A tyrosine stands on a loop just ahead of a helix in the target, a viral HTH hxlR-type domain-containing protein, with a lysine beside it and several arginines elsewhere in the site. Facing it is a helical minibinder of 75 residues. None of these binders has been made or assayed, so the structures and binding effects are all computed.

Target sequence: MTYSNGYRTRRGILNVLLHYHRENTEATNVMILSDLRGRYGMDIKYIGYELRKLAADGMIKRRVYPRERKRDTYSLTDKALNTYKEWII

Starting binder: MSSEERERIVDETIREAAEEFGVSPEKVRRRFEEMIEEIGINYDNPEDIKEDIESSAETIEFEERRRRRRRRRRQ

In the starting model, the binder's second helix lies against that tyrosine, target Y46, and nearby Y3 and Y49. Its third helix runs past target R37, R52, R62 and R69, and its first reaches target K70. Every substitution is made in the binder, on the current lead, which is initially the starting design.

## Step 1

What is the predicted verdict on D48M+S55T: tighter, looser or the same binding? About the same, so the lead stands.

Binder D48 forms a salt bridge with target R52, which methionine only grazes, while threonine at 55 packs against target G48 more closely than serine does. Binder R31 loses its hydrogen bond to the backbone of target K45. Gain and loss may cancel, or all may be minor.

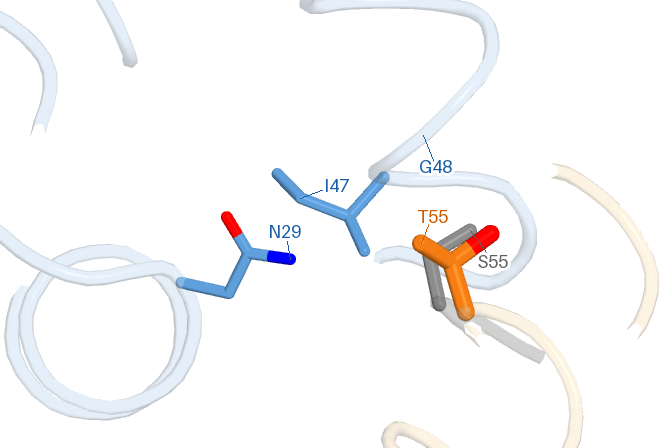
S55T near target N29, I47 and G48, with the old side chain gray, the new one orange and target residues blue. These views use one predicted model apiece and draw its polar contacts as dashes; the text follows the consensus of the predictions, so the two can differ.

## Step 2

Where is F21Q+E54D+R70Q predicted to stand relative to the current lead? Far behind, and it is dropped.

Binder F21 rests on target K70, E54 brushes target R69, and R70 sits near the like-charged target R37. None of their replacements keeps a steady contact, and binder R31 and T59 lose contacts with target K45. Losing an aromatic ring against lysine's hydrocarbon stem is a plausible cost, though it is not isolated here.

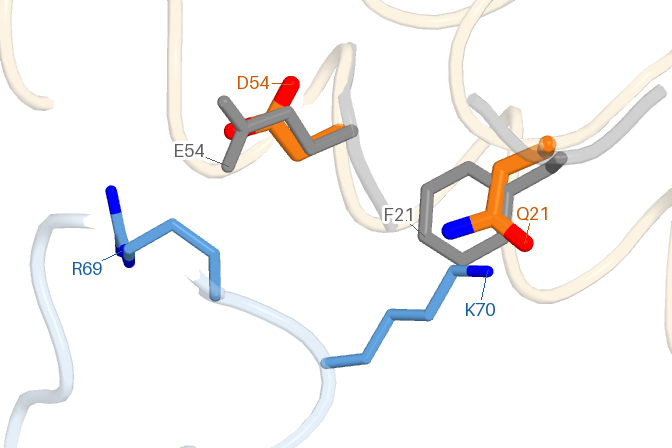
E54D and F21Q with target R69 and K70.

## Step 3

Is it true that K50I+E51Q+R66L would leave binding unaffected? No, predicted binding rises, and this becomes the current lead.

Binder E51 makes salt bridges with target R62 and R69. Glutamine instead hydrogen-bonds to target R62 and Y74 and packs against R52 and R62. Leucine at 66 keeps the packing on target R37 without arginine's repulsion, although a salt bridge to target D43 goes. Isoleucine at 50 only skims target R69. Shedding positive charge near an arginine-rich surface may help, but the substitutions share the credit.

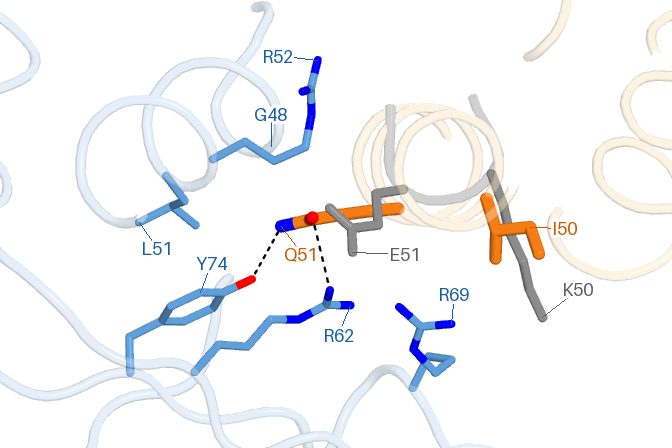
E51Q and K50I with target G48, L51, R52, R62, R69 and Y74.

## Step 4

How does E47D+E54R+F62L alter the modelled interaction? It is greatly diminished, so the lead stays.

The binder settles in a different pose. The shorter aspartate at 47 lacks glutamate's salt bridges to target R62 and R69. Position 54 moves from target R69 to Y46, and position 62 from target L33 and S34 to N5. Removing one acid, shortening another and adding an arginine probably makes the original placement, beside target arginines, less attractive.

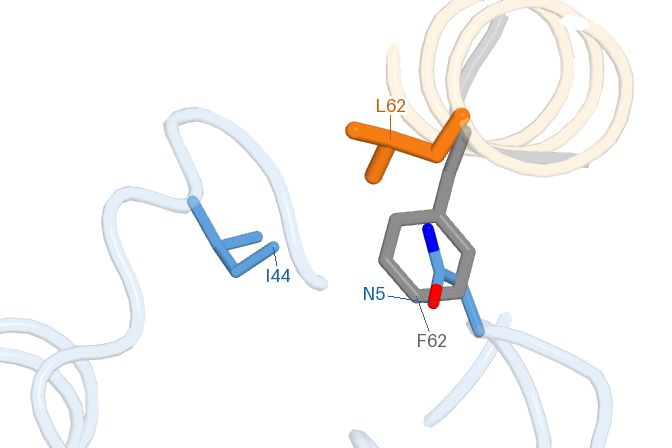
F62L with target N5 and I44, the old binder laid onto the new pose.

## Step 5

Is the I39K+E54N variant expected to hold the target more tightly? Seemingly yes, and it takes over as the current lead.

Lysine at 39 keeps isoleucine's packing on target Y46 and Y49, though not Y3; its long stem can lie along aromatic rings while the charged tip stays in water. Asparagine at 54 packs on target R69, as glutamate does. Elsewhere, binder E34 gains a salt bridge to target K45, E20 meets target E68, and E63 meets target M1. The benefit may come from this wider settling.

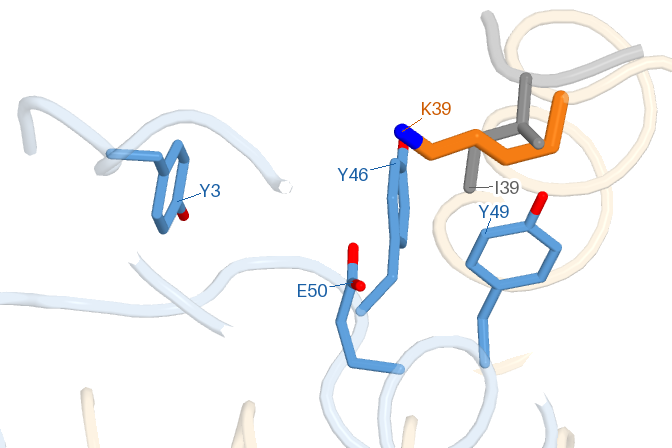
I39K with target Y3, Y46, Y49 and E50.

## Step 6

Should E38N+E47G bind more tightly, more loosely or the same? More loosely, by prediction, and it is set aside.

Asparagine at 38 keeps the hydrogen bond to target Y46 but loses glutamate's packing on it. Glycine at 47 gives up the salt bridges to target R62 and R69 and may also weaken the helix. Binder E63 leaves target M1 and Y3, and a new salt bridge from binder K39 to target E50 apparently cannot compensate.

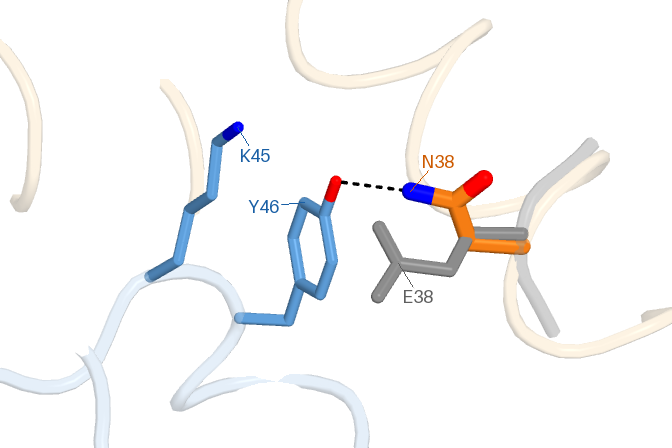
E38N with target K45 and Y46.

## Step 7

Where does R31I+F62Y fall against the current lead in predicted binding? Behind it, so nothing is carried forward.

Binder R31 hydrogen-bonds to target Y3 and the K45 backbone and packs on K45 and Y46. Isoleucine, short and nonpolar, scarcely reaches target Y46. Tyrosine at 62 keeps contact with target L33 and S34 but trades R37 for V30. Binder S55 and E63 also lose hydrogen bonds. The arginine looks the larger loss, though the pairing leaves that uncertain.

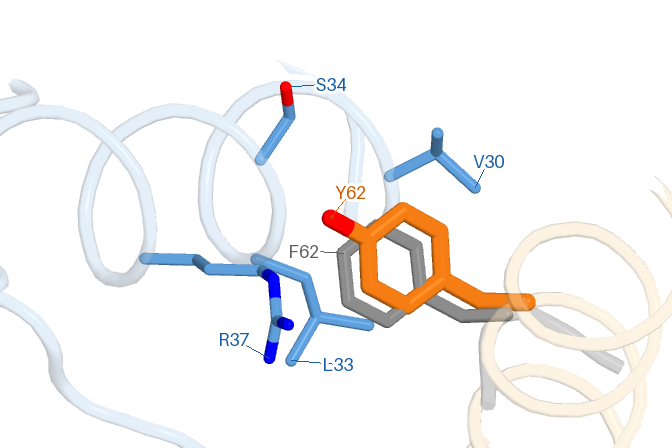
F62Y with target V30, L33, S34 and R37.

## Step 8

Would E34V+E58L leave predicted binding unaffected? Yes, essentially, and the lead is unchanged.

Valine at 34 forfeits the salt bridge to target K45, but binder E38 picks one up with the same lysine. Leucine at 58 packs on target N29 without glutamate's hydrogen bond. A neighboring acid seems able to cover for binder E34, and packing may suffice at 58.

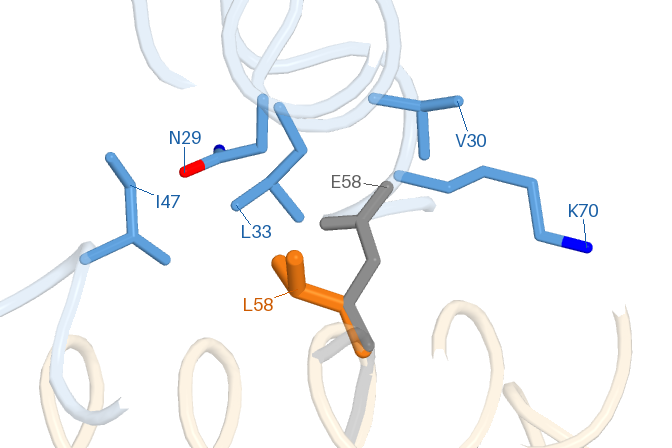
E58L with target N29, V30, L33, I47 and K70.

## Step 9

What does R31A+E34N+D48Y do to the computed interaction? It weakens it sharply, and the variant is discarded.

Alanine at 31 and asparagine at 34 only graze target Y46, losing the hydrogen bonds to target Y3 and K45 and the salt bridge to K45. Tyrosine at 48 packs on target R52 but cannot pair with its charge. Binder E47, Q51 and E63 lose contacts too. Since steps 1 and 8 tolerate other changes at 48 and 34, suspicion falls on losing binder R31, or on the accumulated losses.

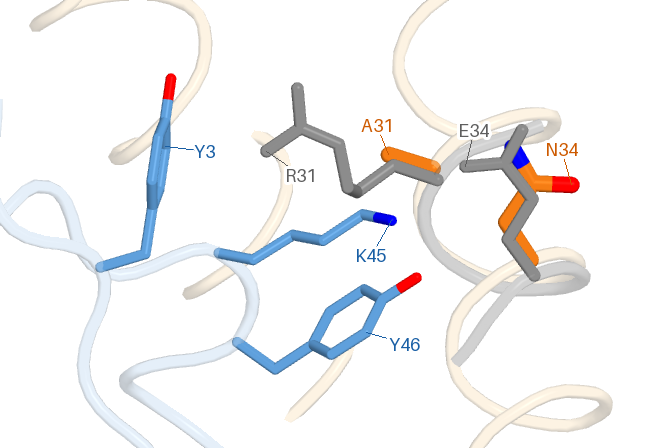
R31A and E34N with target Y3, K45 and Y46.

## Step 10

Does M35H+E58D+E63T give a tighter predicted grip? Seemingly not; the grip loosens greatly, and the lead stays.

In the lead, binder M35 packs on target Y46, E58 hydrogen-bonds to target N29, and E63 engages target M1 and Y3. The variant cannot be placed with confidence, so its contacts offer no explanation. Shorter side chains at 58 and 63 might fall short of their partners, and histidine might fit less well than flexible methionine.

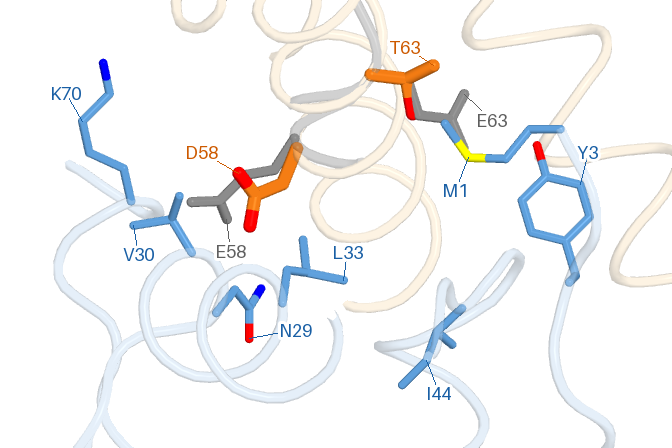
E58D and E63T laid onto the earlier design's pose, with target M1, Y3, N29, V30, L33, I44 and K70.

## Step 11

Tighter, looser or the same: what is predicted for M35Q+N54E? Much the same, so it is not adopted.

Glutamine, similar in reach to methionine, keeps the packing on target Y46 and adds Y49. The restored glutamate at 54 still lies against target R69. Binder E38 gains a salt bridge to target K45, while binder E20 loses its hold on target E68, R69 and K70. Position 35 apparently accepts a flexible polar side chain.

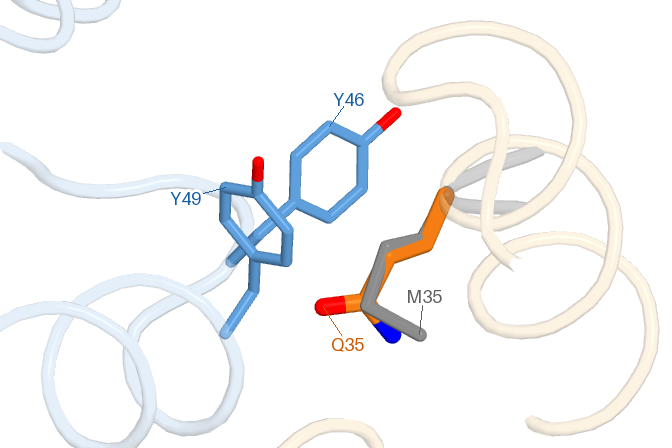
M35Q with target Y46 and Y49.

## Step 12

How is E20H+D52Q+S55L expected to compare with the current lead? It falls far behind and is dropped.

In the lead, binder E20 hydrogen-bonds to the backbone of target R69 and K70, D52 forms a salt bridge with target R52, and S55 hydrogen-bonds to the backbone of target G48. No reliable pose emerges for the variant. Leucine may be too bulky so near the target backbone, and glutamine removes a complementary charge, but both explanations are conjecture.

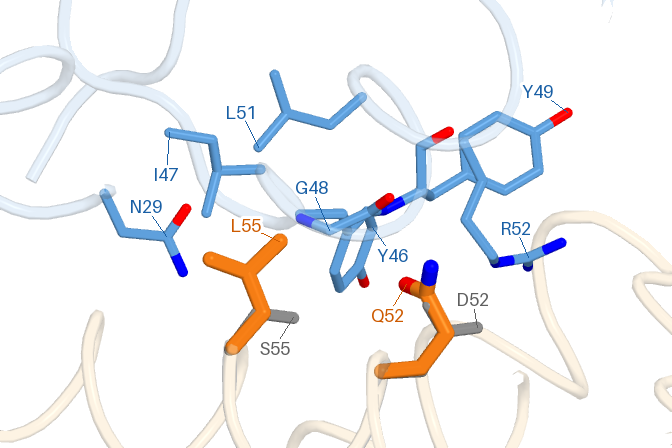
S55L and D52Q laid onto the earlier design's pose, with target N29, Y46, I47, G48, Y49, L51 and R52.

## Step 13

Is it true that E20Q+I41Y makes no difference to predicted binding? Yes, essentially none, and the lead stands.

Glutamine at 20 loses glutamate's backbone hydrogen bonds and merely skims target R67 through K70. Tyrosine at 41 gives up isoleucine's packing on target Y49 and brushes R52. Binder S55 loses its hydrogen bond, while binder E38 gains a salt bridge to target K45. The lost contacts seem dispensable, or are offset by that gain.

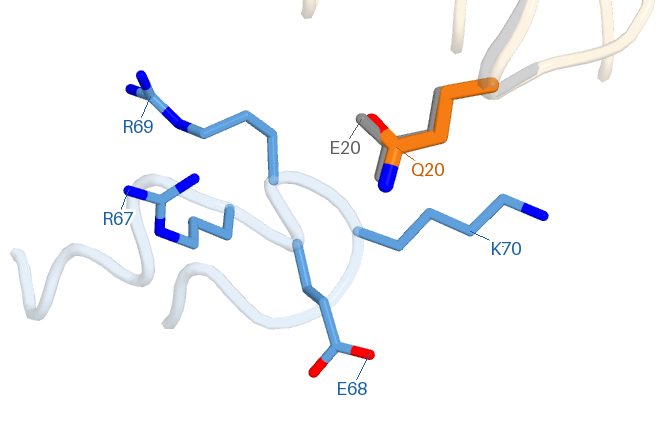
E20Q with target R67, E68, R69 and K70.

## Step 14

How does S55G+S56N change the predicted interaction? It is enhanced, and the variant becomes the current lead.

Glycine gives up serine's hydrogen bond to target G48, and asparagine at 56 makes only glancing contact with target K45 and Y46, where serine has none that lasts. The gains lie nearby: binder Q51 packs on target G48, M35 packs on target Y49, and D52 hydrogen-bonds to the Y49 backbone. Binder E20 and R31 each lose some contact. Removing a side chain may let the helices sit closer, consistent with the threonine and leucine variants at 55, although S56N could contribute.

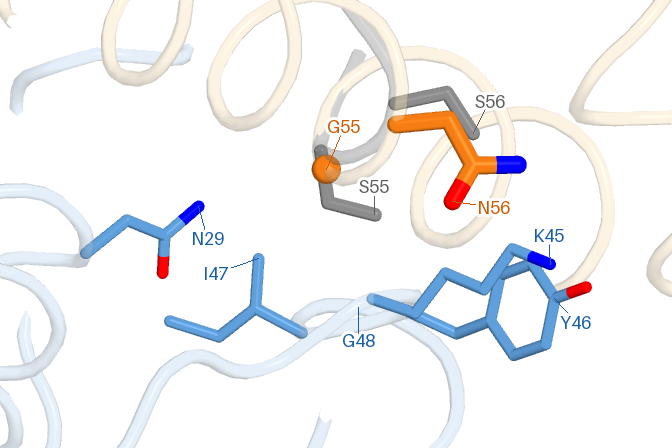
S55G and S56N with target N29, K45, Y46, I47 and G48.

## Step 15

Is R31Y+F62E predicted to hold on more tightly? Seemingly not; its grip loosens, and it is set aside.

Tyrosine at 31 packs on target K45 but loses arginine's contacts with Y3 and Y46. Glutamate at 62 exchanges packing on target L33, S34 and R37 for a salt bridge to R37. Binder T59 and E61 gain polar contacts with target K45 and K70, respectively, yet these apparently do not repay the lost packing and hydrogen bonding.

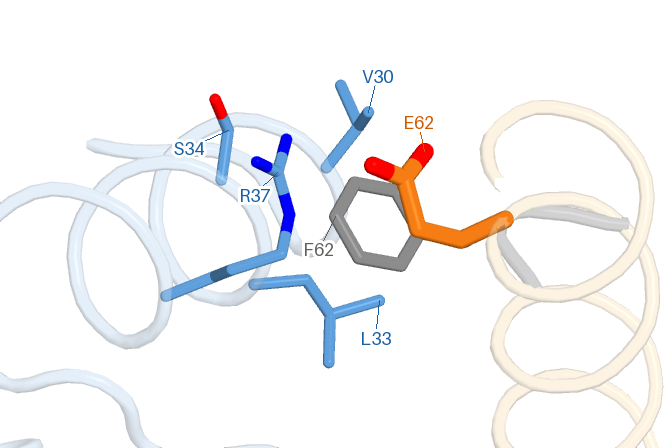
F62E with target V30, L33, S34 and R37.

## Step 16

What is the computed verdict on F62S+R70E? About the same binding, so the lead is kept.

Serine at 62 leaves target L33, S34 and R37, hydrogen-bonding instead to N29 and the V30 backbone. Glutamate at 70 has no steady contact but removes the like-charge pairing with target R37. Binder E20 and F21 gain packing on target R69, R31 switches its hydrogen bond from target Y3 to K45, and E47 loses its salt bridges. Binder F62 thus seems replaceable in this setting, perhaps because the charge relief compensates.

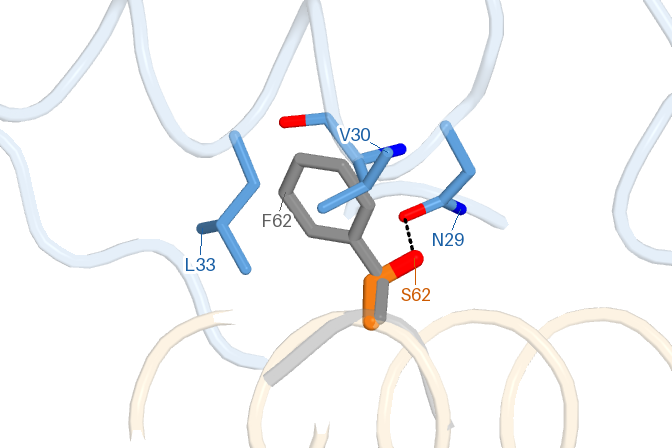
F62S with target N29, V30 and L33, the old binder laid onto the new pose.

## What the target wants

The best design is the step 14 lead, carrying I39K+K50I+E51Q+E54N+S55G+S56N+R66L. It is predicted to bind far better than the start, with a confidently modelled interface.

Final binder: MSSEERERIVDETIREAAEEFGVSPEKVRRRFEEMIEEKGINYDNPEDIIQDINGNAETIEFEERLRRRRRRRRQ

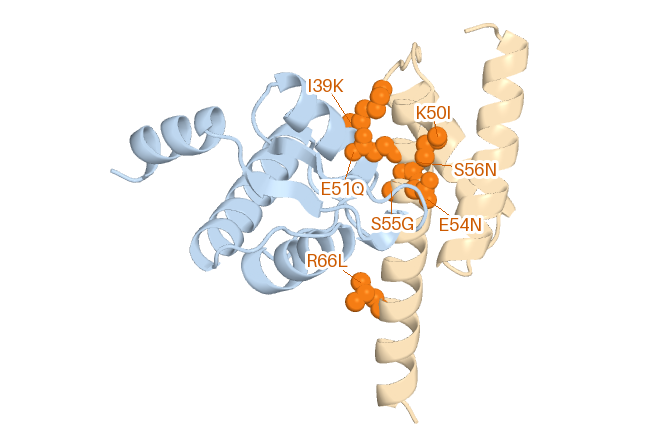
The final complex, with the target pale blue, the binder pale orange and the side chains that differ from the start as orange spheres.

Around target Y3, K45, Y46 and Y49, the predictions favor long, flexible binder side chains: arginine at 31, methionine or glutamine at 35, glutamate at 38 and lysine at 39. Binder E63 extends this patch to target M1. Against target R52, R62 and R69, they favor acids at binder 47 and 52, with glutamine at 51 also reaching target Y74. They favor a very small residue at binder 55, opposite target G48, phenylalanine at 21 against target K70, and leucine at 66 against target R37. Binder positions 20, 34, 41, 48, 58 and 62 each tolerate some replacement.

These preferences are inferred from combined substitutions. On that footing, the predictions argue against replacing binder R31 or F21, shortening E47, putting bulk at 55, adding positive charge beside the target's arginines, or removing several polar contacts at once.